Designing a minibinder against a Bacillales peroxiredoxin family protein

The target is a peroxiredoxin family protein from Bacillales.

Target sequence: MEKKKVVVMALHDQLESAYPPLNVAVGAASSGADVILAFSRRGVNILDKRYVSVPSEDLEYLSNALNDFGVSSVHDLLGIAVEMGAQLYVVDLDVNDRFDFIHPAEQVPIKWLLNEAASADLFMHF

Starting binder: DKTIRIETQPFKNENGEDLVLATFYFEGDGRRREQEAIMKEESADEFLPIPFAFLLFEFILFFFR

Predicted structure:
């Protein structure tokens, strides 16, 4: 049976922007799909060991709410995605010596990612 | 006073493949969010529930506190 391909891009690093791509990646991997999880622009910060998930100004209450509900941290959820086989990529990175990535990720040009997205069974960007 | 709506639009890519653009609309408490997903038409039944369930969870969690 042919595996489905799912491509998810994470473009932003605010708390409310970081969870959705990770949730989709975990959900897709759980259904048996091959998952490409690509980080670009500010989304690359999510991979850094020093990453702190900060909500947008009008959503400041989310940090406390997520702690109160015991929701997995962004990094914990990322770890689950990796455990389930999600493949991590960083797109168009021209300054990568400032990052200390928590998980290995392959650097790729945007053209490669767009080609993968064009043939994917599901494509989303966040 | 809180709504979730899905619109789908079929289209073809440059290779003639049948695709679906799904747009998820979330509204409530003076806030609005739109999220797009592109999927193969043949896979839509399998994948529509995944983005919807996660976006619905996020909308409830983030906008109803």
């Amino acid at each position: 049976m042919e595996k489905k391909k799912v491509v998810v891009m994470a473009l932003h690093d605010q708390l409310e922007s970081a969870y959705p791509p990770l949730n989709v990646a975990v959900g897709a991997a759980s259904s048996g799909a091959d998952v490409i999880l690509a980080f670009s622009r500010r989304g690359v910060n999510i991979l850094d060991k020093r990453y702190v998930s900060v909500p947008s100004e009008d959503l400041e209450y989310l940090s406390n709410a997520l702690n109160d509900f015991g929701v997995s941290s962004v990094h914990d959820l990322l770890g689950i995605a990796v455990e389930m086989g999600a493949q991590l990529y960083v797109v168009d990175l021209d300054v990568n010596d400032r990052f200390d990535f928590i998980h290995p990720a392959e650097q790729v040009p945007i053209k490669w990612l767009l080609n993968e997205a064009a043939s994917a069974d599901l494509f989303m960007h966040f | 006073d809180k709504t979730i709506r899905i619109e789908t639009q079929p289209f073809k890519n440059e290779n003639g493949e049948d695709l679906v653009l799904a747009t998820f609309y979330f509204e409530g408490d003076g806030r609005r969010r739109e999220q797009e997903a592109i999927m193969k038409e043949e896979s839509a039944d399998e994948f529509l529930p995944i983005p919807f369930a996660f976006l619905l969870f996020e909308f409830i969690l983030f906008f109803f506190r």

Every structure here, and every judgment that binding rises, falls or holds, comes from computation rather than measurement.

1. Our first reference is the starting binder, and we change R to Q at position 33, Q to I at 35 and I to V at 50. Strand residue Q35 rests on the target's M124 and F126 and hydrogen-bonds to its H125 backbone, while R33 and I50 only graze the target. The predicted consequence is that binding worsens sharply. The binder shifts, I35 keeps only F126, and Q33 and V50 make no steady contact. We cannot single out one cause.

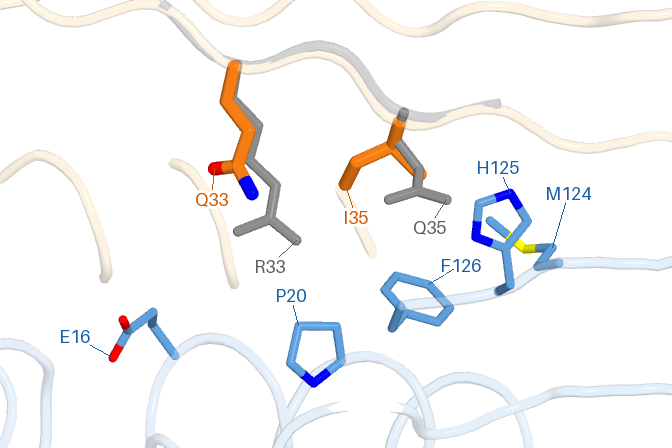
Changes at 35 and 33 beside the target's E16, P20, M124, H125 and F126, with old side chains gray, new ones orange and target residues blue. Only one of the repeated predictions is pictured each time, with dashes for its possible hydrogen bonds; a bond that most other predictions lack is treated as absent in the text.

2. In the binder's helix, we change P to V at position 51, E to T at 58 and L to F at 61. These positions touch, respectively, the target's L122 and M124, its P20, and its L66 and F69. Following these changes, predicted binding is enhanced, and this mutant becomes the reference. V51 keeps both partners, T58 adds a hydrogen bond to the target's N23, and F61 lies against its F69. The new bond may help, as may removing a helix-straining proline, but the credit is shared.

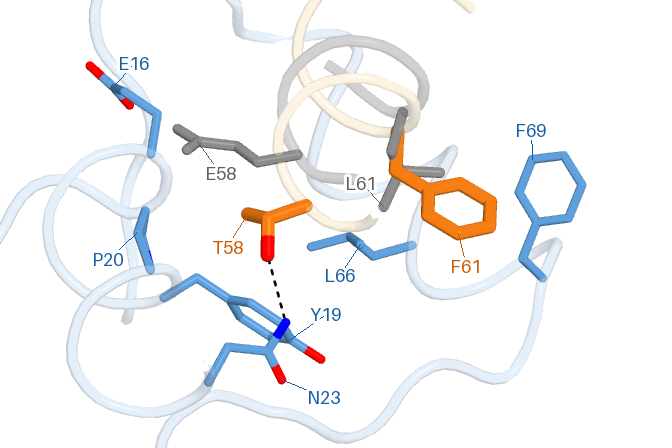
Changes at 61 and 58, with the target's P20, N23, L66 and F69.

3. Here we examine S to K at position 43, F to Y at 57 and T to S at 58. S43 hydrogen-bonds to the target's K4 and D121, F57 brushes its N23, and T58 contacts its P20 and N23. Predicted binding is diminished. S58 keeps both contacts and Y57 settles against N23, while K43 trades two hydrogen bonds for a salt bridge to D121. Perhaps a small polar residue fits better between those opposite charges.

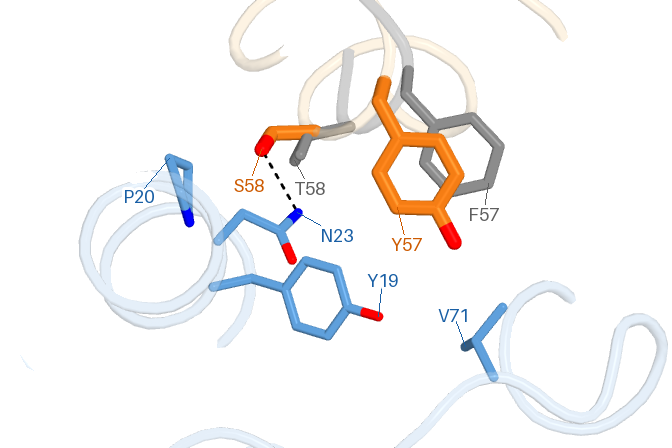
Changes at 58 and 57, with the target's Y19, P20, N23 and V71.

4. We change R to H at position 31, E to R at 42 and F to T at 59. R31 forms a salt bridge with the target's D58 and leans on its L59, E42 sits near its like-charged D121, and F59 covers its P20. The computed verdict is destabilizing for binding. H31 hardly reaches D58, T59 loses P20, and R42 meets another like charge, the target's K4. Any of these could contribute.

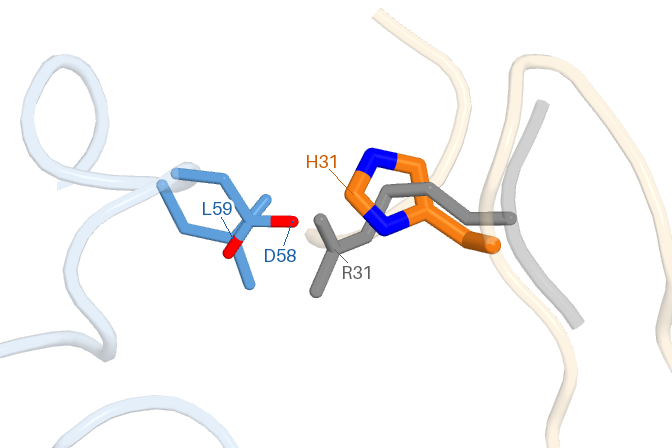
R to H at position 31, with the target's D58 and L59.

5. Now take R to F at position 31 and I to R at 38. R31 holds the target's D58 and L59, and I38 pairs backbone to backbone with its F123. This mutant is predicted to be far less able to bind. No reliable bound arrangement emerges, so explanations are tentative: phenylalanine cannot form the salt bridge, and arginine may bring charge into a nonpolar spot.

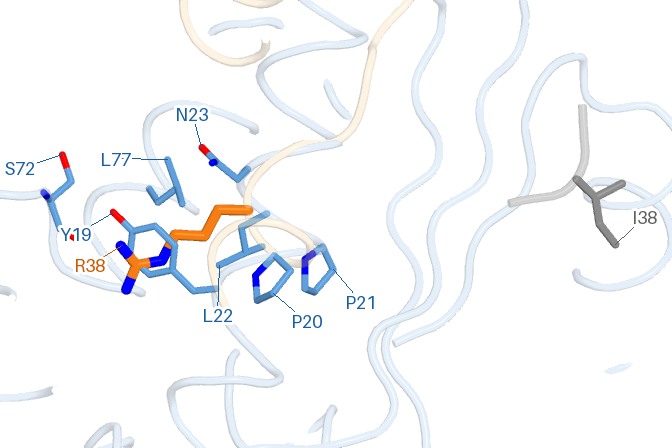
I to R at position 38, overlaid on the reference pose, with the target's Y19, P20, L22 and N23.

6. Next come Q to V at position 35, E to Q at 46 and F to V at 63. Q35 contacts the target's M124, H125 and F126, E46 skims its K4 and S31, and F63 skims its Y61. The prediction is that binding roughly holds, and we keep the reference. V35 retains only F126, Q46 gains a hydrogen bond to S31, and V63 stays peripheral. Gains and losses may cancel, or each may be small.

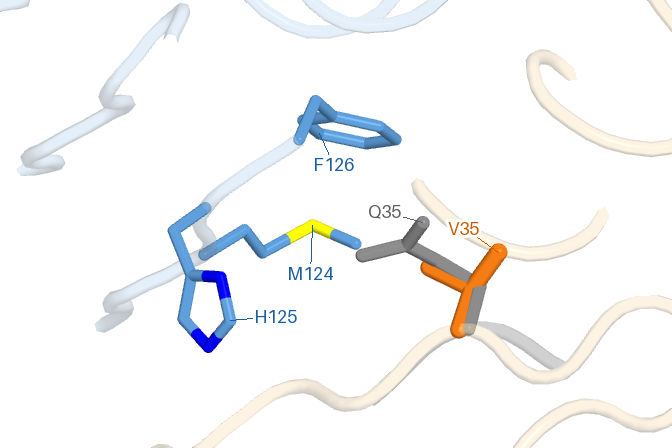
Q to V at position 35, with the target's M124, H125 and F126.

7. We change R to K at position 31 and F to Q at 47. R31 engages the target's D58 and L59, while F47 nestles among its K4, V6, A33 and L122. Following these changes, predicted binding is greatly reduced, with no dependable pose. Lysine preserves the charge, so suspicion falls on placing a polar amide in a largely hydrophobic pocket, though arginine's shape may matter too.

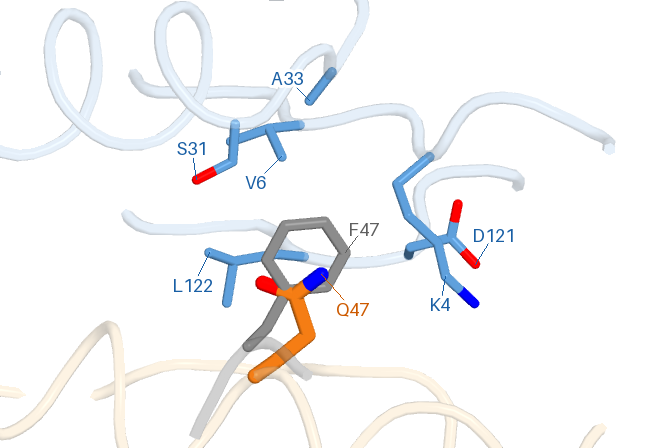
F to Q at position 47, with the target's K4, V6, A33 and L122.

8. Here we examine A to V at position 37, E to V at 42 and I to V at 50. A37 lies against the target's M124, E42 near its D121, and I50 against its G27. Predicted binding is severely diminished, and the model cannot place the binder with confidence. Valine may be too bulky at 37 or too short at 50, where it also appeared in mutant 1.

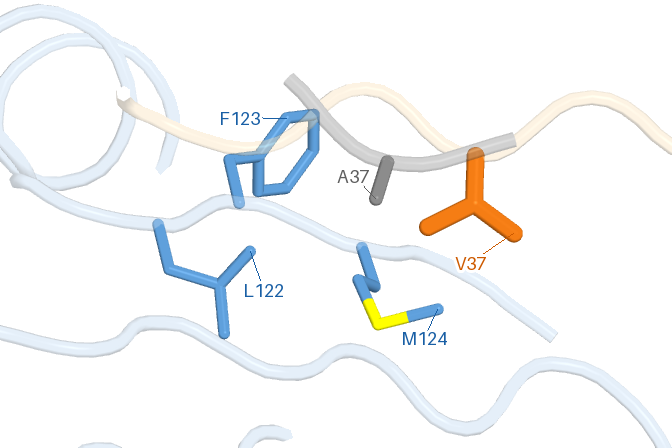
A to V at position 37, overlaid on the reference pose, with the target's L122, F123 and M124.

9. We change E to M at position 36, F to L at 62 and F to M at 63. E36 and F63 are marginal, but F62 touches the target's E16, Y19 and L62, with a backbone hydrogen bond to its Y61. The computed verdict is unfavorable for binding. Both methionines remain marginal, and the new leucine loses E16 and Y19, suggesting that this site wants a ring's breadth.

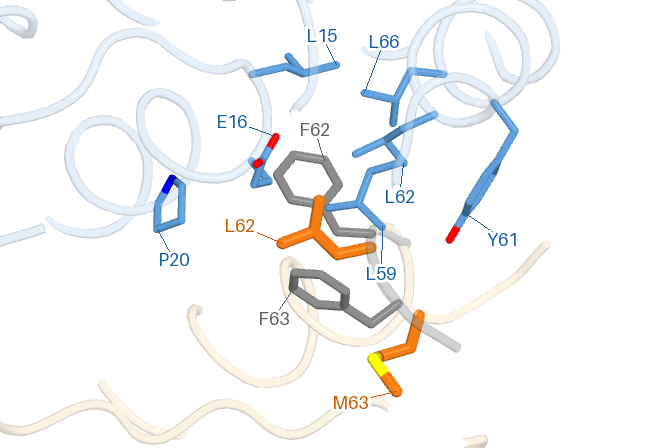
Changes at 62 and 63, with the target's E16, Y61 and L62.

10. Consider E to Y at position 46 and V to W at 51. E46 only grazes the target's K4 and S31, whereas V51 sits on its L122 and M124. The mutant is expected to be much less able to bind, and yields no trustworthy complex. Tryptophan probably overfills a space that accommodates proline or valine, although the tyrosine may also interfere.

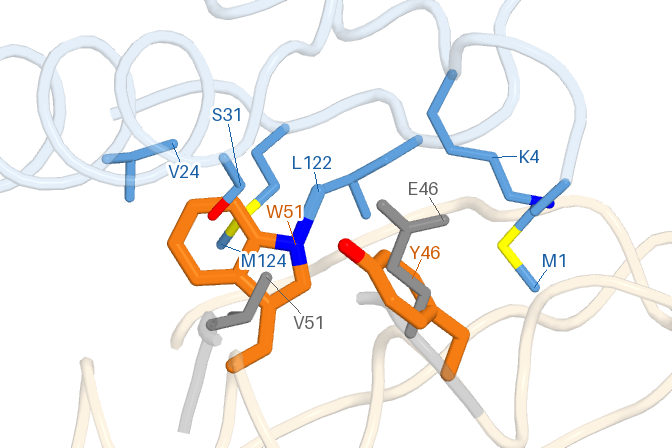
Changes at 51 and 46, with the target's K4, S31, L122 and M124.

11. Next are F to H at position 47 and F to Y at 59. F47 fills the pocket by the target's V6, A33 and L122, and F59 rests on its P20. The predicted consequence is that binding worsens drastically, leaving no credible pose. Both changes keep a ring but add polarity, which is costly to bury. Together with mutant 7, this suggests that position 47 needs hydrophobicity.

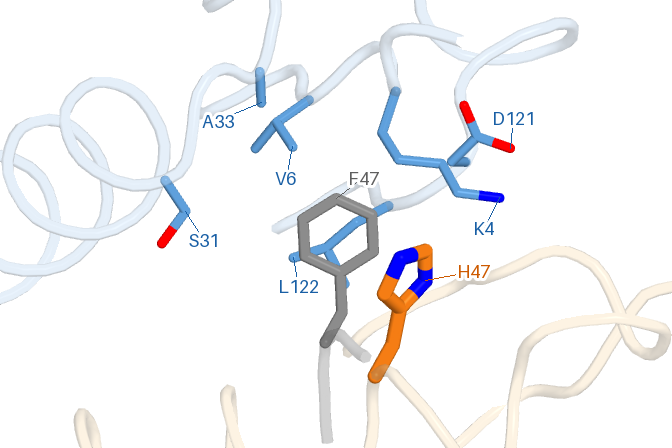
F to H at position 47, with the target's K4, V6, A33 and L122.

12. We change R to N at position 33 and Q to L at 35. R33 brushes the target's E16, and Q35 spans its M124, H125 and F126. Following these changes, predicted binding is reduced. N33 has no steady partner and L35 keeps only F126. Valine lost the same contacts at little net cost in mutant 6, so R33, also replaced in mutant 1, may matter more than it appears to.

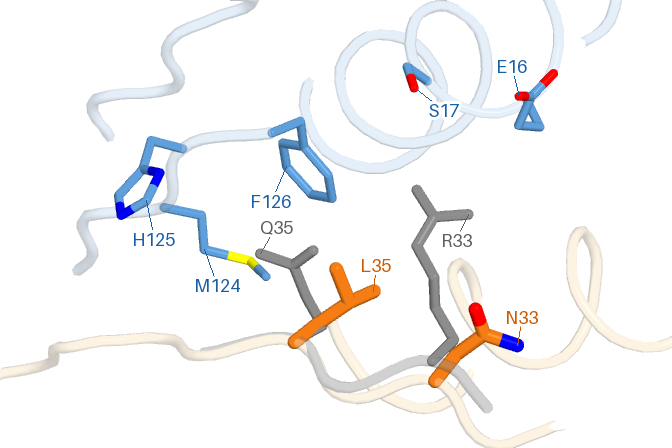
Changes at 35 and 33, with the target's E16, M124, H125 and F126.

13. Here we examine E to Q at position 46 and F to A at 54. E46 skims the target's K4 and S31, and F54 lies against its N23 and G27, with a backbone hydrogen bond to N23. Predicted binding is enhanced, making this mutant the reference. Q46 hydrogen-bonds to S31, and A54 fits against N23 and V24. Since Q46 also appeared in the neutral mutant 6, the alanine may be helping the helices sit closer, but it was never tested alone.

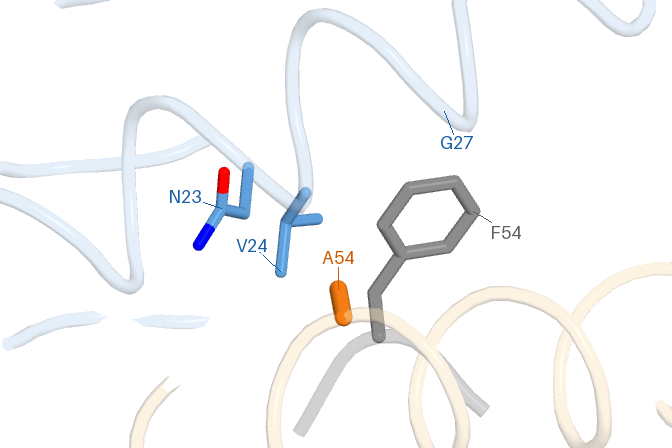
F to A at position 54, with the target's N23, V24 and G27.

14. We change E to P at position 17, K to G at 40 and E to R at 42. E17 grazes the target's A118, and E42 lies near its D121. K40 forms a salt bridge and a backbone pairing with D121, and hydrogen-bonds to the target's S119 backbone. The computed verdict is weaker binding. G40 keeps only the pairing, and P17 and R42 contribute little contact. Losing lysine's interactions plausibly outweighs any relief of repulsion at 42, and proline may disturb its strand.

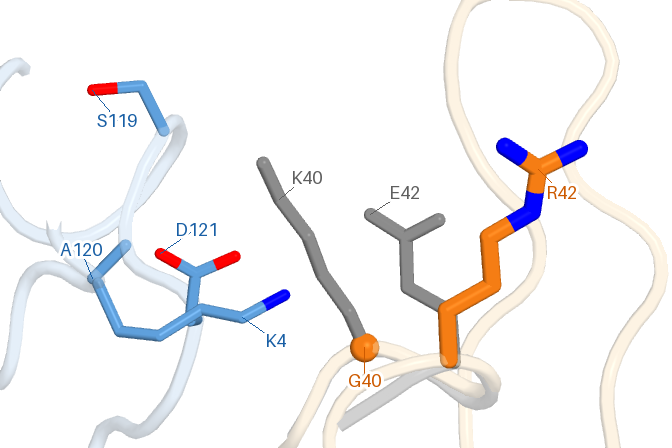
Changes at 40 and 42, with the target's K4, S119 and D121.

15. Take F to Y at position 62 and F to L at 63. F62 contacts the target's E16, Y61 and L62, while F63 scarcely meets its Y61. This mutant is predicted to bind about as well, so the reference stays. Y62 preserves the contacts and adds a hydrogen bond to the E16 backbone, and L63 remains marginal. The new bond may merely replace one to water.

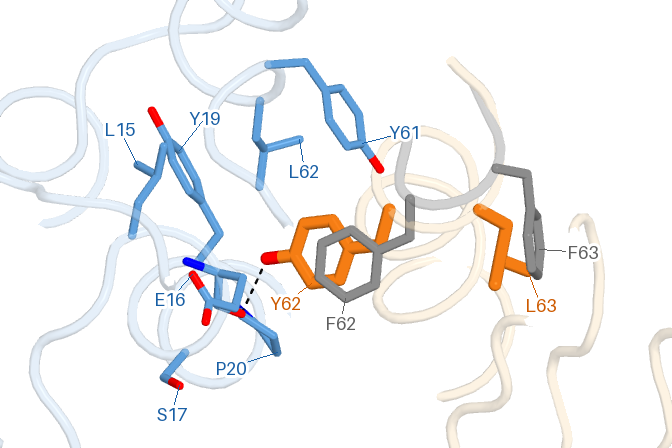
Changes at 62 and 63, with the target's E16, Y61 and L62.

16. We change R to M at position 31 and M to D at 39. In this reference, R31 hydrogen-bonds to the target's D58 backbone and leans on its L59 and Y61, while M39 rests on its L122. The prediction is that binding worsens greatly, with no convincing pose. Methionine lacks arginine's hydrogen-bond donors, and aspartate would put charge against a leucine; either could be responsible.

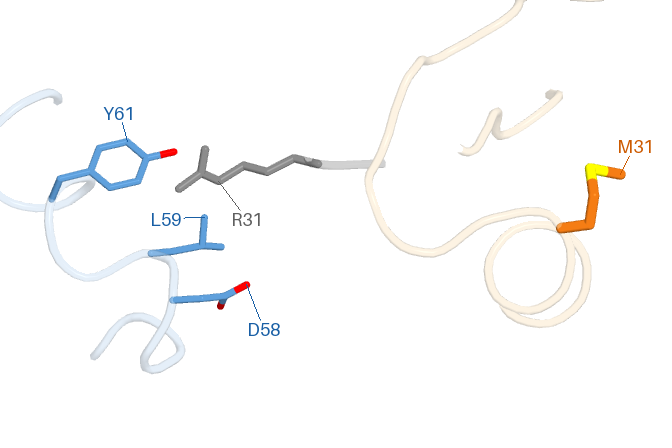
R to M at position 31, overlaid on the reference pose, with the target's D58, L59 and Y61.

The best design is mutant 13, which carries Q46, V51, A54, T58 and F61 and is predicted to bind far better than the starting binder.

Final binder: DKTIRIETQPFKNENGEDLVLATFYFEGDGRRREQEAIMKEESADQFLPIVFAALLFTFIFFFFR

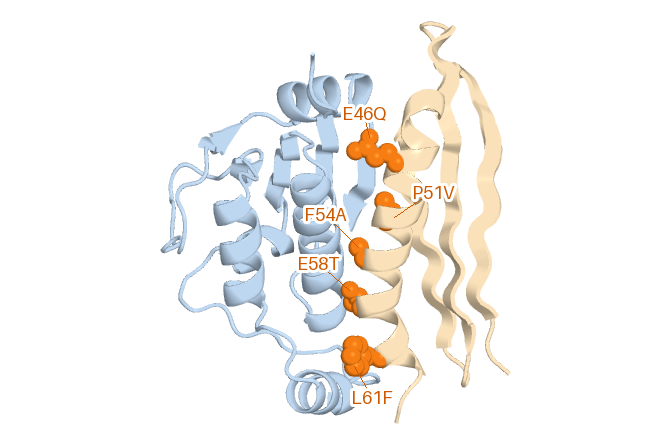
The whole final complex, with the target pale blue, the binder pale orange and side chains that differ from the start as orange spheres.

So what does this target want? With the caution that changes always came in groups, the predictions favor a binder strand paired with the target's D121 to H125, with small A37, hydrophobic residues at 38 and 39, and lysine at 40 for the salt bridge. They favor arginine at 31, reaching the target's D58 loop, and possibly at 33.

Along the binder's helix, they favor phenylalanine at 47 in the pocket by the target's V6 and L122, isoleucine at 50, and compact side chains at 51 and 54. S43, Q46 and T58 supply hydrogen bonds, F59 and F61 cover nonpolar patches, and 62 takes either phenylalanine or tyrosine. Position 63 appears tolerant. The predictions argue against polarity at the hydrophobic contacts, bulk at 37 or 51, and giving up R31 or K40.